Redesigning a minibinder against the ATP synthase gamma chain

A leucine on a short loop marked out this otherwise largely helical site on the ATP synthase gamma chain from Cardinium. The target sequence, which may represent one domain of the protein, was: MAHLKEVVDRIHLIAFTQQITKAMKMVSASKLHKIQQVLLPLKAYTSHHNTLLHAALQNRDETHPLHPLTQKKIGKGLLLVVVASNRGLCGAFNKNVLKAAYAHITKCQQESSIPVAVLPIGKKAHQFFKKSNLPIIEDYVDLLAKPNDQASGELTAYCIEAFSQNSYSEVVLVYTAFKNSGKQEVTVLPFLPFLPDIEATHKEPVLEPRQYIYEPSQALFIAQLIPELLKHKIMHMLIESSASEHAARMVTMSQATDNADDLLKALRISYNRTRQALITNALAEITSGAEALREA

The starting binder, with 81 residues and three helices, was: SSDSDRELERRARRLFRREGELFERIYESDDDIDVDEEIQREFTELEAEYRELAREARRQGNFPLARLARLLANHISPFAD

Here is the predicted structure of the unmutated complex.
């Protein structure tokens, strides 16, 4: 049986925890808002480079080889780049991306029996795959602590070099794409070999090809664009994953706040019952005492 | 029995004190109020203990405590992974 003081103490603690979850929701919302301000310029920049690449590909001399990074390779292995978070309390965010990554590995091993290595980004991804027998590249686990242009470039350079040196025949990104504050989707995105999406835009070429790409050659221009596009894909992945994480955390903290409110309602009912029982018992003792005095 | 009820109430008080200590640690952290992996593991254990308390209270017919323990488990469930 709970005493009145114990019910009051429970109410105070739950109200305190609700203040904490409200604060964490606000912090996540603020971080999400800042990240959304970065996403629009990044999307525009990527779209611009895709348009330039598409224009260059339309005017391509078919007798020239495209780019070594676009060349399919046979059976050397899969590098799986998996982005999770460093911290929890983001609902199913980590579980969903890690299960999708593991399912993709299983499918690839069953279908082609190629070796798989994992490049986890975020402590939650590292901890998950450390329990496996898969080779792990641990150099980028802490990349989320300082997600900047240099970090994106270093990861991209690693992937390009590993692919170019035939360490892997395929590089795939697994991350949570941000659609809006209420919708985040786990995405398995082929990264290397680079396969240009000729229909990625409905835009016509921006400039006349000869103004733009003929000196010294179309092939050199394409060679400069592809690494830049790959770097922006990595940066976009990292920023979207961060947006998705904070959106999920914001929802999770909102749920915790609502649960505390429900619990507070139940505790207030318990408080009123306990108080009424104490008043009723006190009245009964007074009545019994008055009766005993009358008989004395 | 009243001996069984007193034991269940003592267990509930111990768990509730542990919950308070975990939230105090969160409150005393930096501005971003992060929960580290150790605190998350402790919340996972605490959630499981609240659910066991609810099951035991239900088996002994202490339905008010069973309901409270279940609500407490639900409240901290978002902090457990």
């Amino acid at each position: 049986m709970a005493h009145l003081k114990e019910v009051v103490d429970r109410i105070h603690l739950i109200a305190f925890t609700q203040q904490i979850t409200k604060a964490m929701k606000m912090v996540s919302a603020s971080k999400l808002h800042k990240i959304q301000q970065v996403l629009l310029p990044l999307k525009a920049y990527t779209s611009h480079h895709n348009t330039l690449l598409h224009a260059a590909l339309q005017n391509r001399d078919e007798t020239h080889p495209l780019h070594p990074l676009t060349q399919k390779k046979i059976g050397k292995g899969l590098l799986l780049v998996v982005v999770a978070s460093n911290r929890g309390l983001c609902g199913a965010f980590n579980k969903n991306v890690l299960k999708a990554a593991y399912a993709h590995i299983t499918k690839c091993q069953q279908e082609s029996s190629i070796p798989v290595a994992v490049l986890p980004i975020g402590k939650k991804a590292h901890q998950f795959f450390k329990k496996s027998n898969l080779p792990i590249i641990e150099d980028y686990v802490d990349l989320l602590a300082k997600p900047n242009d240099q970090a994106s470039g270093e990861l991209t350079a690693y992937c390009i070099e590993a692919f170019s040196q035939n360490s892997y025949s395929e590089v795939v990104l697994v991350y949570t794409a941000f659609k809006n504050s209420g919708k985040q989707e786990v995405t398995v995105l082929p990264f290397l070999p680079f396969l240009p999406d000729i229909e990625a835009t409905h835009k016509e070429p921006v400039l006349e090809p000869r103004q733009y790409i003929y000196e010294p050659s179309q092939a050199l221009f394409i060679a400069q664009l592809i690494p830049e596009l790959l770097k922006h894909k990595i940066m976009h992945m990292l920023i979207e994953s961060s947006a998705s994480e904070h959106a999920a955390r914001m929802v999770t903290m909102s749920q915790a706040t609502d649960n505390a409110d429900d619990l507070l309602k139940a505790l207030r009912i318990s408080y009123n019952r306990t108080r009424q029982a104490l008043i009723t018992n006190a009245l009964a003792e007074i009545t019994s005492g008055a009766e005993a005095l009358r008989e004395a | 029995s009243s001996d069984s009820d007193r034991e269940l109430e003592r267990r509930a008080r111990r768990l509730f004190r542990r919950e308070g200590e975990l939230f105090e640690r969160i409150y005393e952290s930096d501005d971003d109020i992060d929960v580290d992996e150790e605190i998350q593991r402790e919340f996972t254990e605490l959630e499981a203990e609240y659910r066991e308390l609810a099951r035991e209270a239900r088996r002994q017919g202490n339905f008010p405590l069973a309901r409270l323990a279940r609500l407490l488990a639900n409240h901290i469930s978002p902090f457990a992974d």

All structures and effects on binding described here were computational judgments of a modelled interface, and none was measured.

The first design changed binder Phe79 to Gly and was predicted to weaken binding greatly. The ring, on the third helix, had rested against target Thr21, Ala256 and the loop's Leu89. With glycine, the binder could not be placed reliably, probably because it had lost a nonpolar anchor.

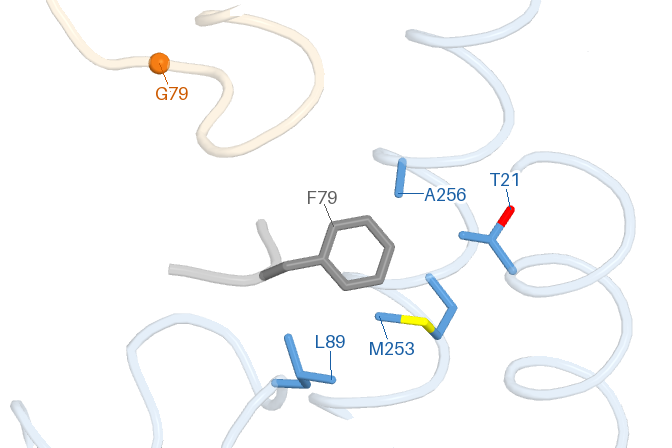
Phe79 to Gly, overlaid on the earlier pose, with the old side chain gray, the new residue orange, and target Thr21, Leu89, Met253 and Ala256 blue. Dashes in these pictures mark polar contacts in a single prediction; the text counts only contacts that most of the models share.

Changing binder His75 to Glu lowered predicted affinity relative to the start. This third-helix histidine had hydrogen-bonded to target Thr17 and touched Ala260 and Leu263, whereas the variant's binding mode was uncertain. A carboxylate is likely costly to bury among such neighbors.

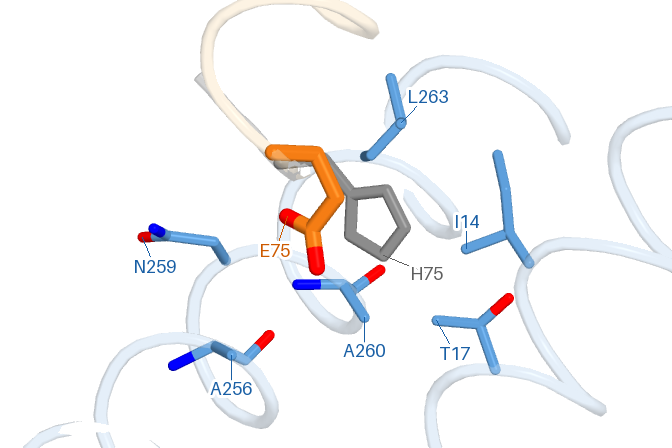
His75 to Glu, with target Thr17, Ala256, Ala260 and Leu263.

On the binder's first helix, Phe23 to Leu also came out behind the start in the prediction. Phenylalanine had covered target Thr17 and Ile20, and the leucine variant had no dependable placement. Leucine may have been too small to span that patch.

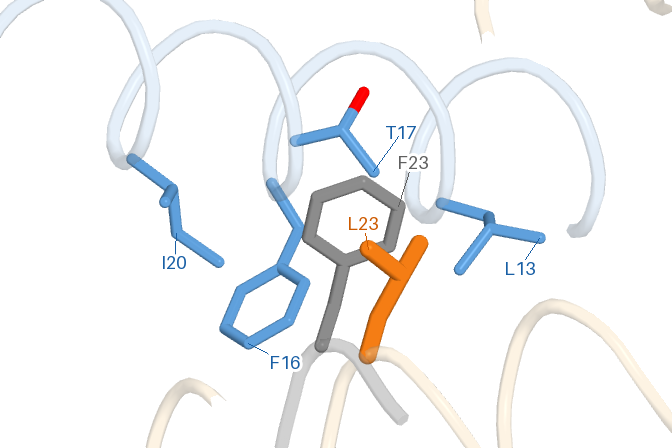
Phe23 to Leu, with target Leu13, Phe16, Thr17 and Ile20.

Binder Glu19 to His was predicted to be helpful, making this the best design so far. Both first-helix side chains only grazed target Ile14, so direct contact did not explain the gain. The interface may have settled more closely: binder Phe16 reached target Ile14, binder Phe79 reached target Met253, and binder His75 hydrogen-bonded to the backbone of target Ala256.

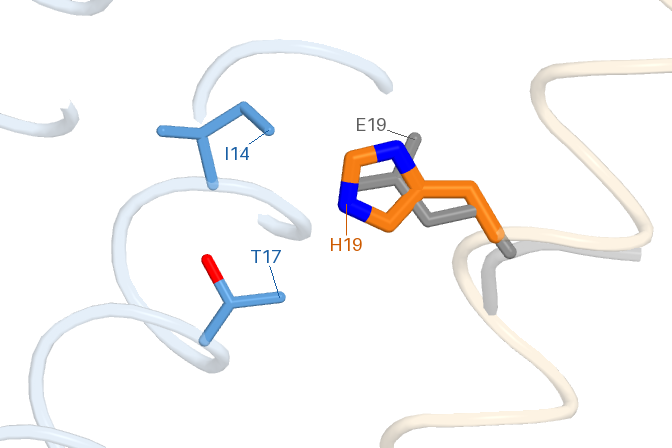
Glu19 to His, with target Ile14 and Thr17.

With His19 carried forward, the next design combined binder Glu37 to Thr with Phe79 to Val, and predicted affinity was about unchanged. On the second helix, Thr37 turned a marginal contact with target Gln127 into a hydrogen bond. Val79 kept only target Met253 among the ring's partners, while the binder's first helix gained contacts with target Thr21 and Met24. Gains may have offset losses, but neither substitution was tested alone or kept.

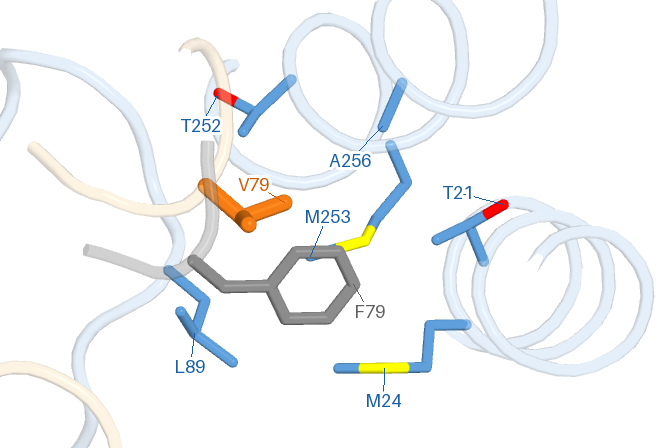
Phe79 to Val, with target Thr21, Leu89, Met253 and Ala256.

Pairing binder His75 to Phe with Phe79 to Leu was predicted to be harmful. Phe75 touched target Thr17 and Ala256 without histidine's hydrogen bonds, while Leu79 retained target Leu89 and Met253 but lost Thr21 and Ala256. Either substitution could have contributed.

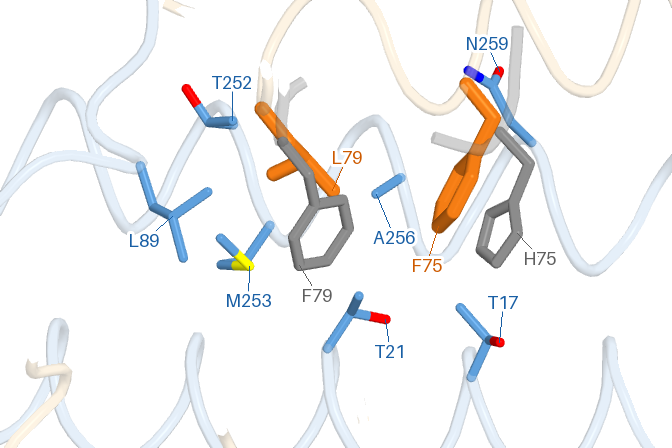
His75 to Phe and Phe79 to Leu, with target Thr17, Leu89, Met253 and Ala256.

Binder His75 to Phe alone was also predicted to weaken binding relative to the best design so far. The ring lay against target Thr17, Ala256, Ala260 and Leu263 but could not hydrogen-bond. Together with the glutamate result, this suggested that the position needed both a ring's packing and a polar atom's hydrogen bonding.

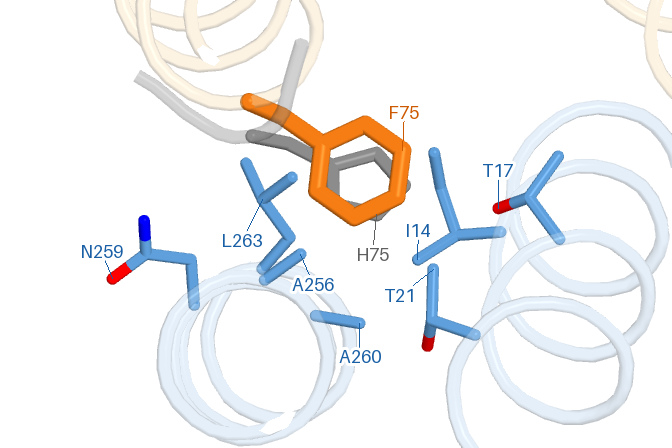
His75 to Phe, with target Thr17, Ala256, Ala260 and Leu263.

Binder Phe16 to Met together with Val35 to Glu came out far ahead in the prediction. Met16, on the first helix, kept target Arg10 and Leu13 but let go of Ile14. On the second helix, Val35 had touched target Leu89, whereas Glu35 found no lasting partner. Elsewhere, binder Phe23 gained target Thr21, binder Ile26 gained target Met24, and binder Glu24 replaced Tyr27 against target Phe16. Flexible methionine may have let the first helix seat better, though similar shifts had accompanied Thr37 and Val79 without benefit. Neither substitution could be credited alone, and both joined His19 in the best design so far.

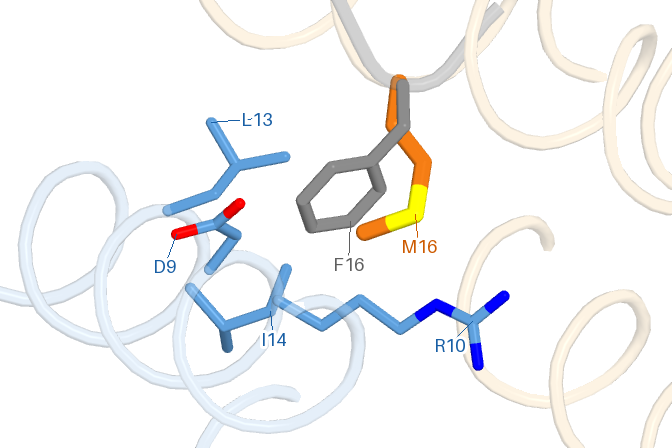
Binder Phe16 to Met, with target Asp9, Arg10, Leu13 and Ile14.

Binder Leu72 to Phe was predicted to be harmless but no better, and was not kept. This third-helix position retained target Leu263 and added Arg10 and Ile14, showing that extra contacts need not raise predicted affinity.

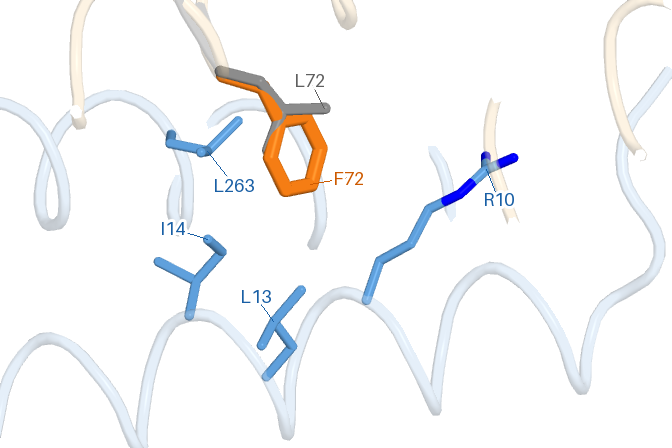
Leu72 to Phe, with target Arg10, Ile14 and Leu263.

Predicted affinity also held level when binder Glu37 was changed to Arg. Glutamate had only brushed target Lys124 and Gln127, while arginine leaned on Gln127. Tolerance of a charge reversal suggested a peripheral position, and Glu37 stayed.

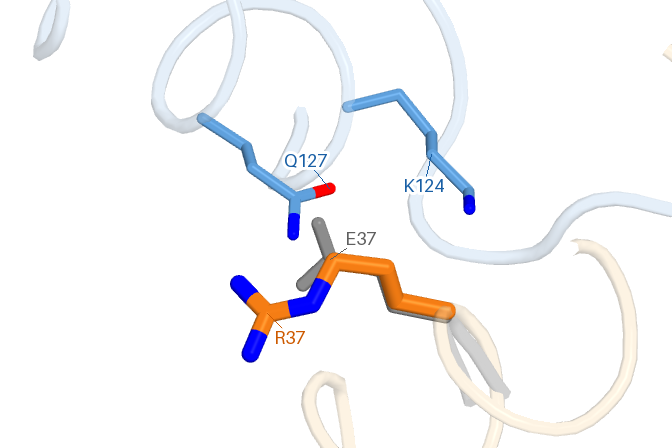
Glu37 to Arg, with target Lys124 and Gln127.

A design with binder Ile33 to Pro and Leu68 to Glu roughly tied with the best design so far in the prediction. Position 33, on the second helix, still touched target Lys123. On the third helix, Glu68 replaced leucine's packing against target Arg10 with a salt bridge and reached Leu267. Such bridges often barely repay the cost of shedding water, which may have applied here. Neither substitution was retained.

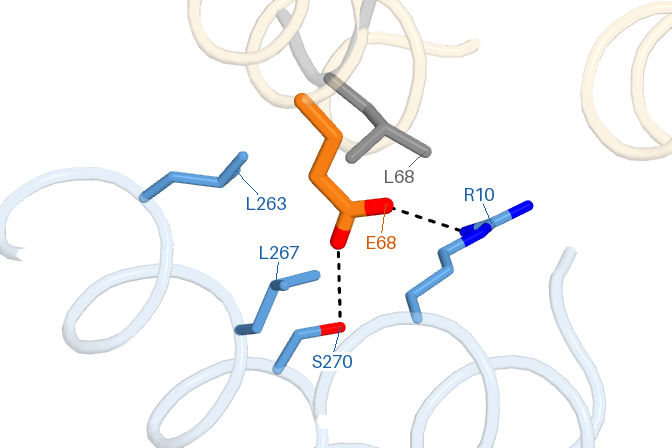
Leu68 to Glu, with target Arg10, Leu263 and Leu267.

Binder Glu9 to Asp with Pro78 to His was predicted to be very harmful. Glu9, on the first helix, had formed a salt bridge with target Arg10, but the shorter aspartate sat near the like charge of target Glu6. His78 kept proline's contacts with target Gln255 and Ala256, yet its third-helix neighbors lost a backbone hydrogen bond to target Asn259 and a contact with Thr252. Repulsion, a displaced helix or both could have been responsible.

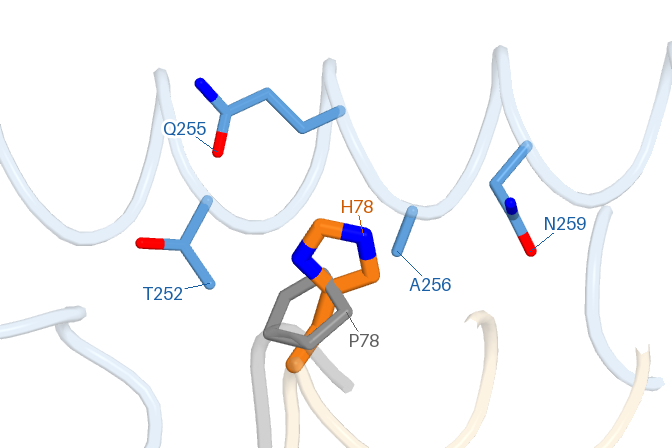
Pro78 to His, with target Thr252, Gln255, Ala256 and Asn259.

Changing binder Leu72 to Ile made predicted affinity far lower. Both isomers touched target Leu263, but binder Pro78 lost target Gln255 and binder Phe79 lost target Thr252. Unlike leucine and the tolerated phenylalanine, isoleucine branches next to the backbone, which may have disturbed the third helix.

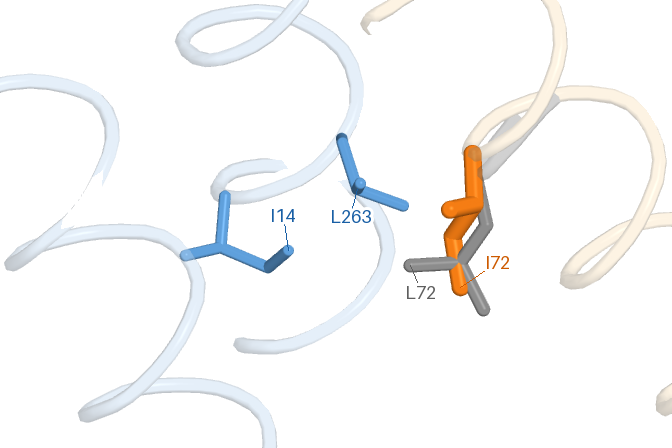
Leu72 to Ile, with target Ile14 and Leu263.

Binder Ile33 to Leu plus Leu71 to Phe fell far behind in the prediction. Leu33 still met target Lys123, and Phe71, on the third helix, added target Ala266 to Leu263. Binder Phe79 again lost target Thr252. The larger ring might have nudged the helix, but these modest contact changes did not establish a cause.

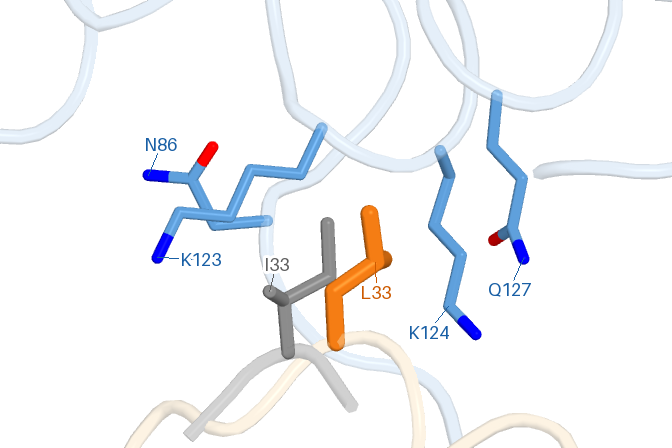
Ile33 to Leu, with target Asn86, Lys123, Lys124 and Gln127.

Binder Phe79 to Gln was predicted to weaken binding sharply. The ring had contacted target Thr21, Leu89, Thr252, Met253 and Ala256, of which glutamine kept only Ala256. A polar amide presumably suited this largely nonpolar pocket poorly.

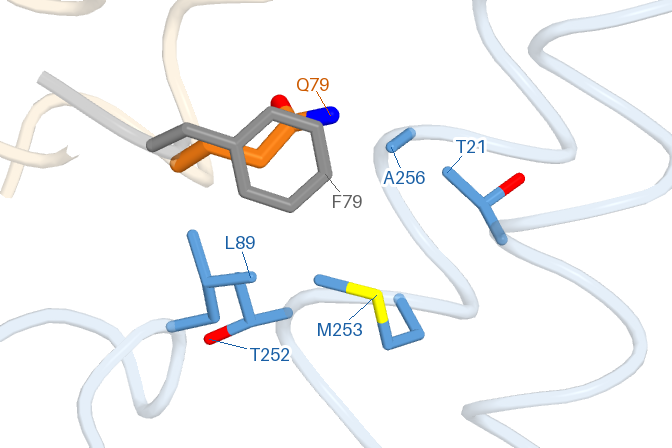
Phe79 to Gln, with target Thr21, Leu89, Thr252, Met253 and Ala256.

Binder Asn74 to Lys was predicted to strengthen binding and entered the best design so far. This third-helix position kept its backbone hydrogen bond to target Asn259 and now also lay against that residue. Lysine's long carbon chain and greater preference for helices may both have helped.

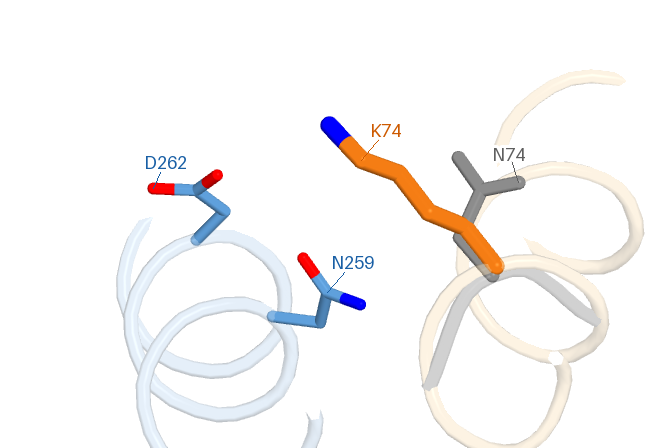
Asn74 to Lys, with target Asn259 and Asp262.

On that background, binder Glu9 to Leu with Arg67 to Ala lowered predicted affinity. Leu9 scarcely reached target Arg10, glutamate's salt-bridge partner, and Ala67, on the third helix, gave up a faint contact with target Ala266. Binder His75 also lost its packing against target Ala256. The missing bridge was a plausible cause, though it was not isolated.

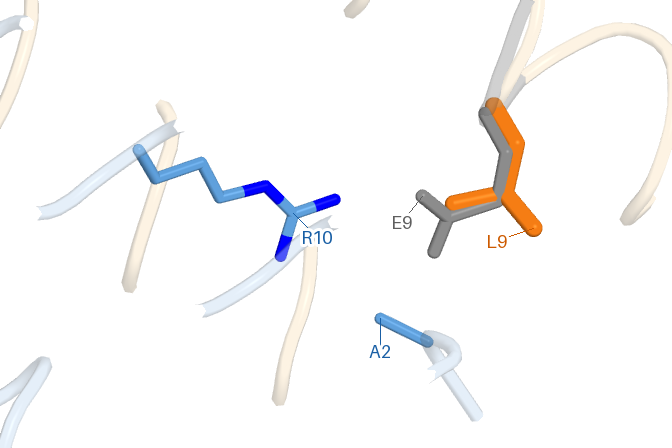
Glu9 to Leu, with target Ala2 and Arg10.

The best design overall carried Phe16 to Met, Glu19 to His, Val35 to Glu and Asn74 to Lys. It came out far ahead of the start in the prediction, with a confidently modelled interface. Its sequence was: SSDSDRELERRARRLMRRHGELFERIYESDDDIDEDEEIQREFTELEAEYRELAREARRQGNFPLARLARLLAKHISPFAD

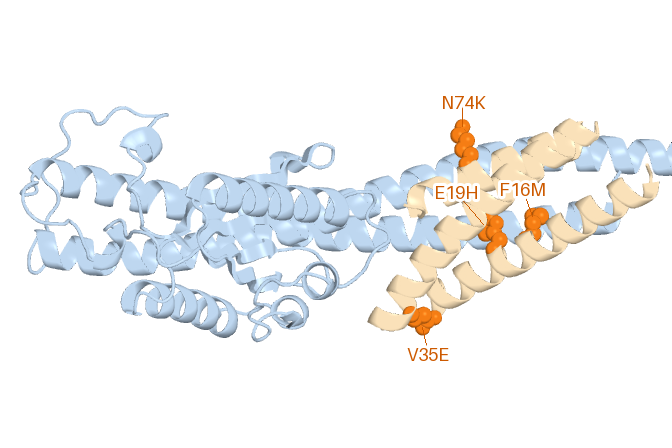
The final complex, with the target pale blue, the binder pale orange and the substituted side chains as orange spheres.

The predictions favored a binder built around Phe23 over target Thr17 and Ile20, His75 hydrogen-bonded to target Thr17 and Ala256, and a nonpolar residue at 79 beside target Leu89 and Met253. Phenylalanine made the fullest contact there, although valine was tolerated in one combination. Around this core, they favored binder His19, Lys74 and the pairing of Met16 with Glu35, and probably Glu9 opposite target Arg10. Binder position 37 accepted varied side chains.

The predictions argued against glycine or glutamine at binder position 79, glutamate or phenylalanine at 75, leucine at 23 and isoleucine at 72. Binder His78 and Phe71 were suspect too, though only tested alongside other substitutions. Overall, they favored keeping the end of the binder's third helix seated against the target from Thr252 to Asn259.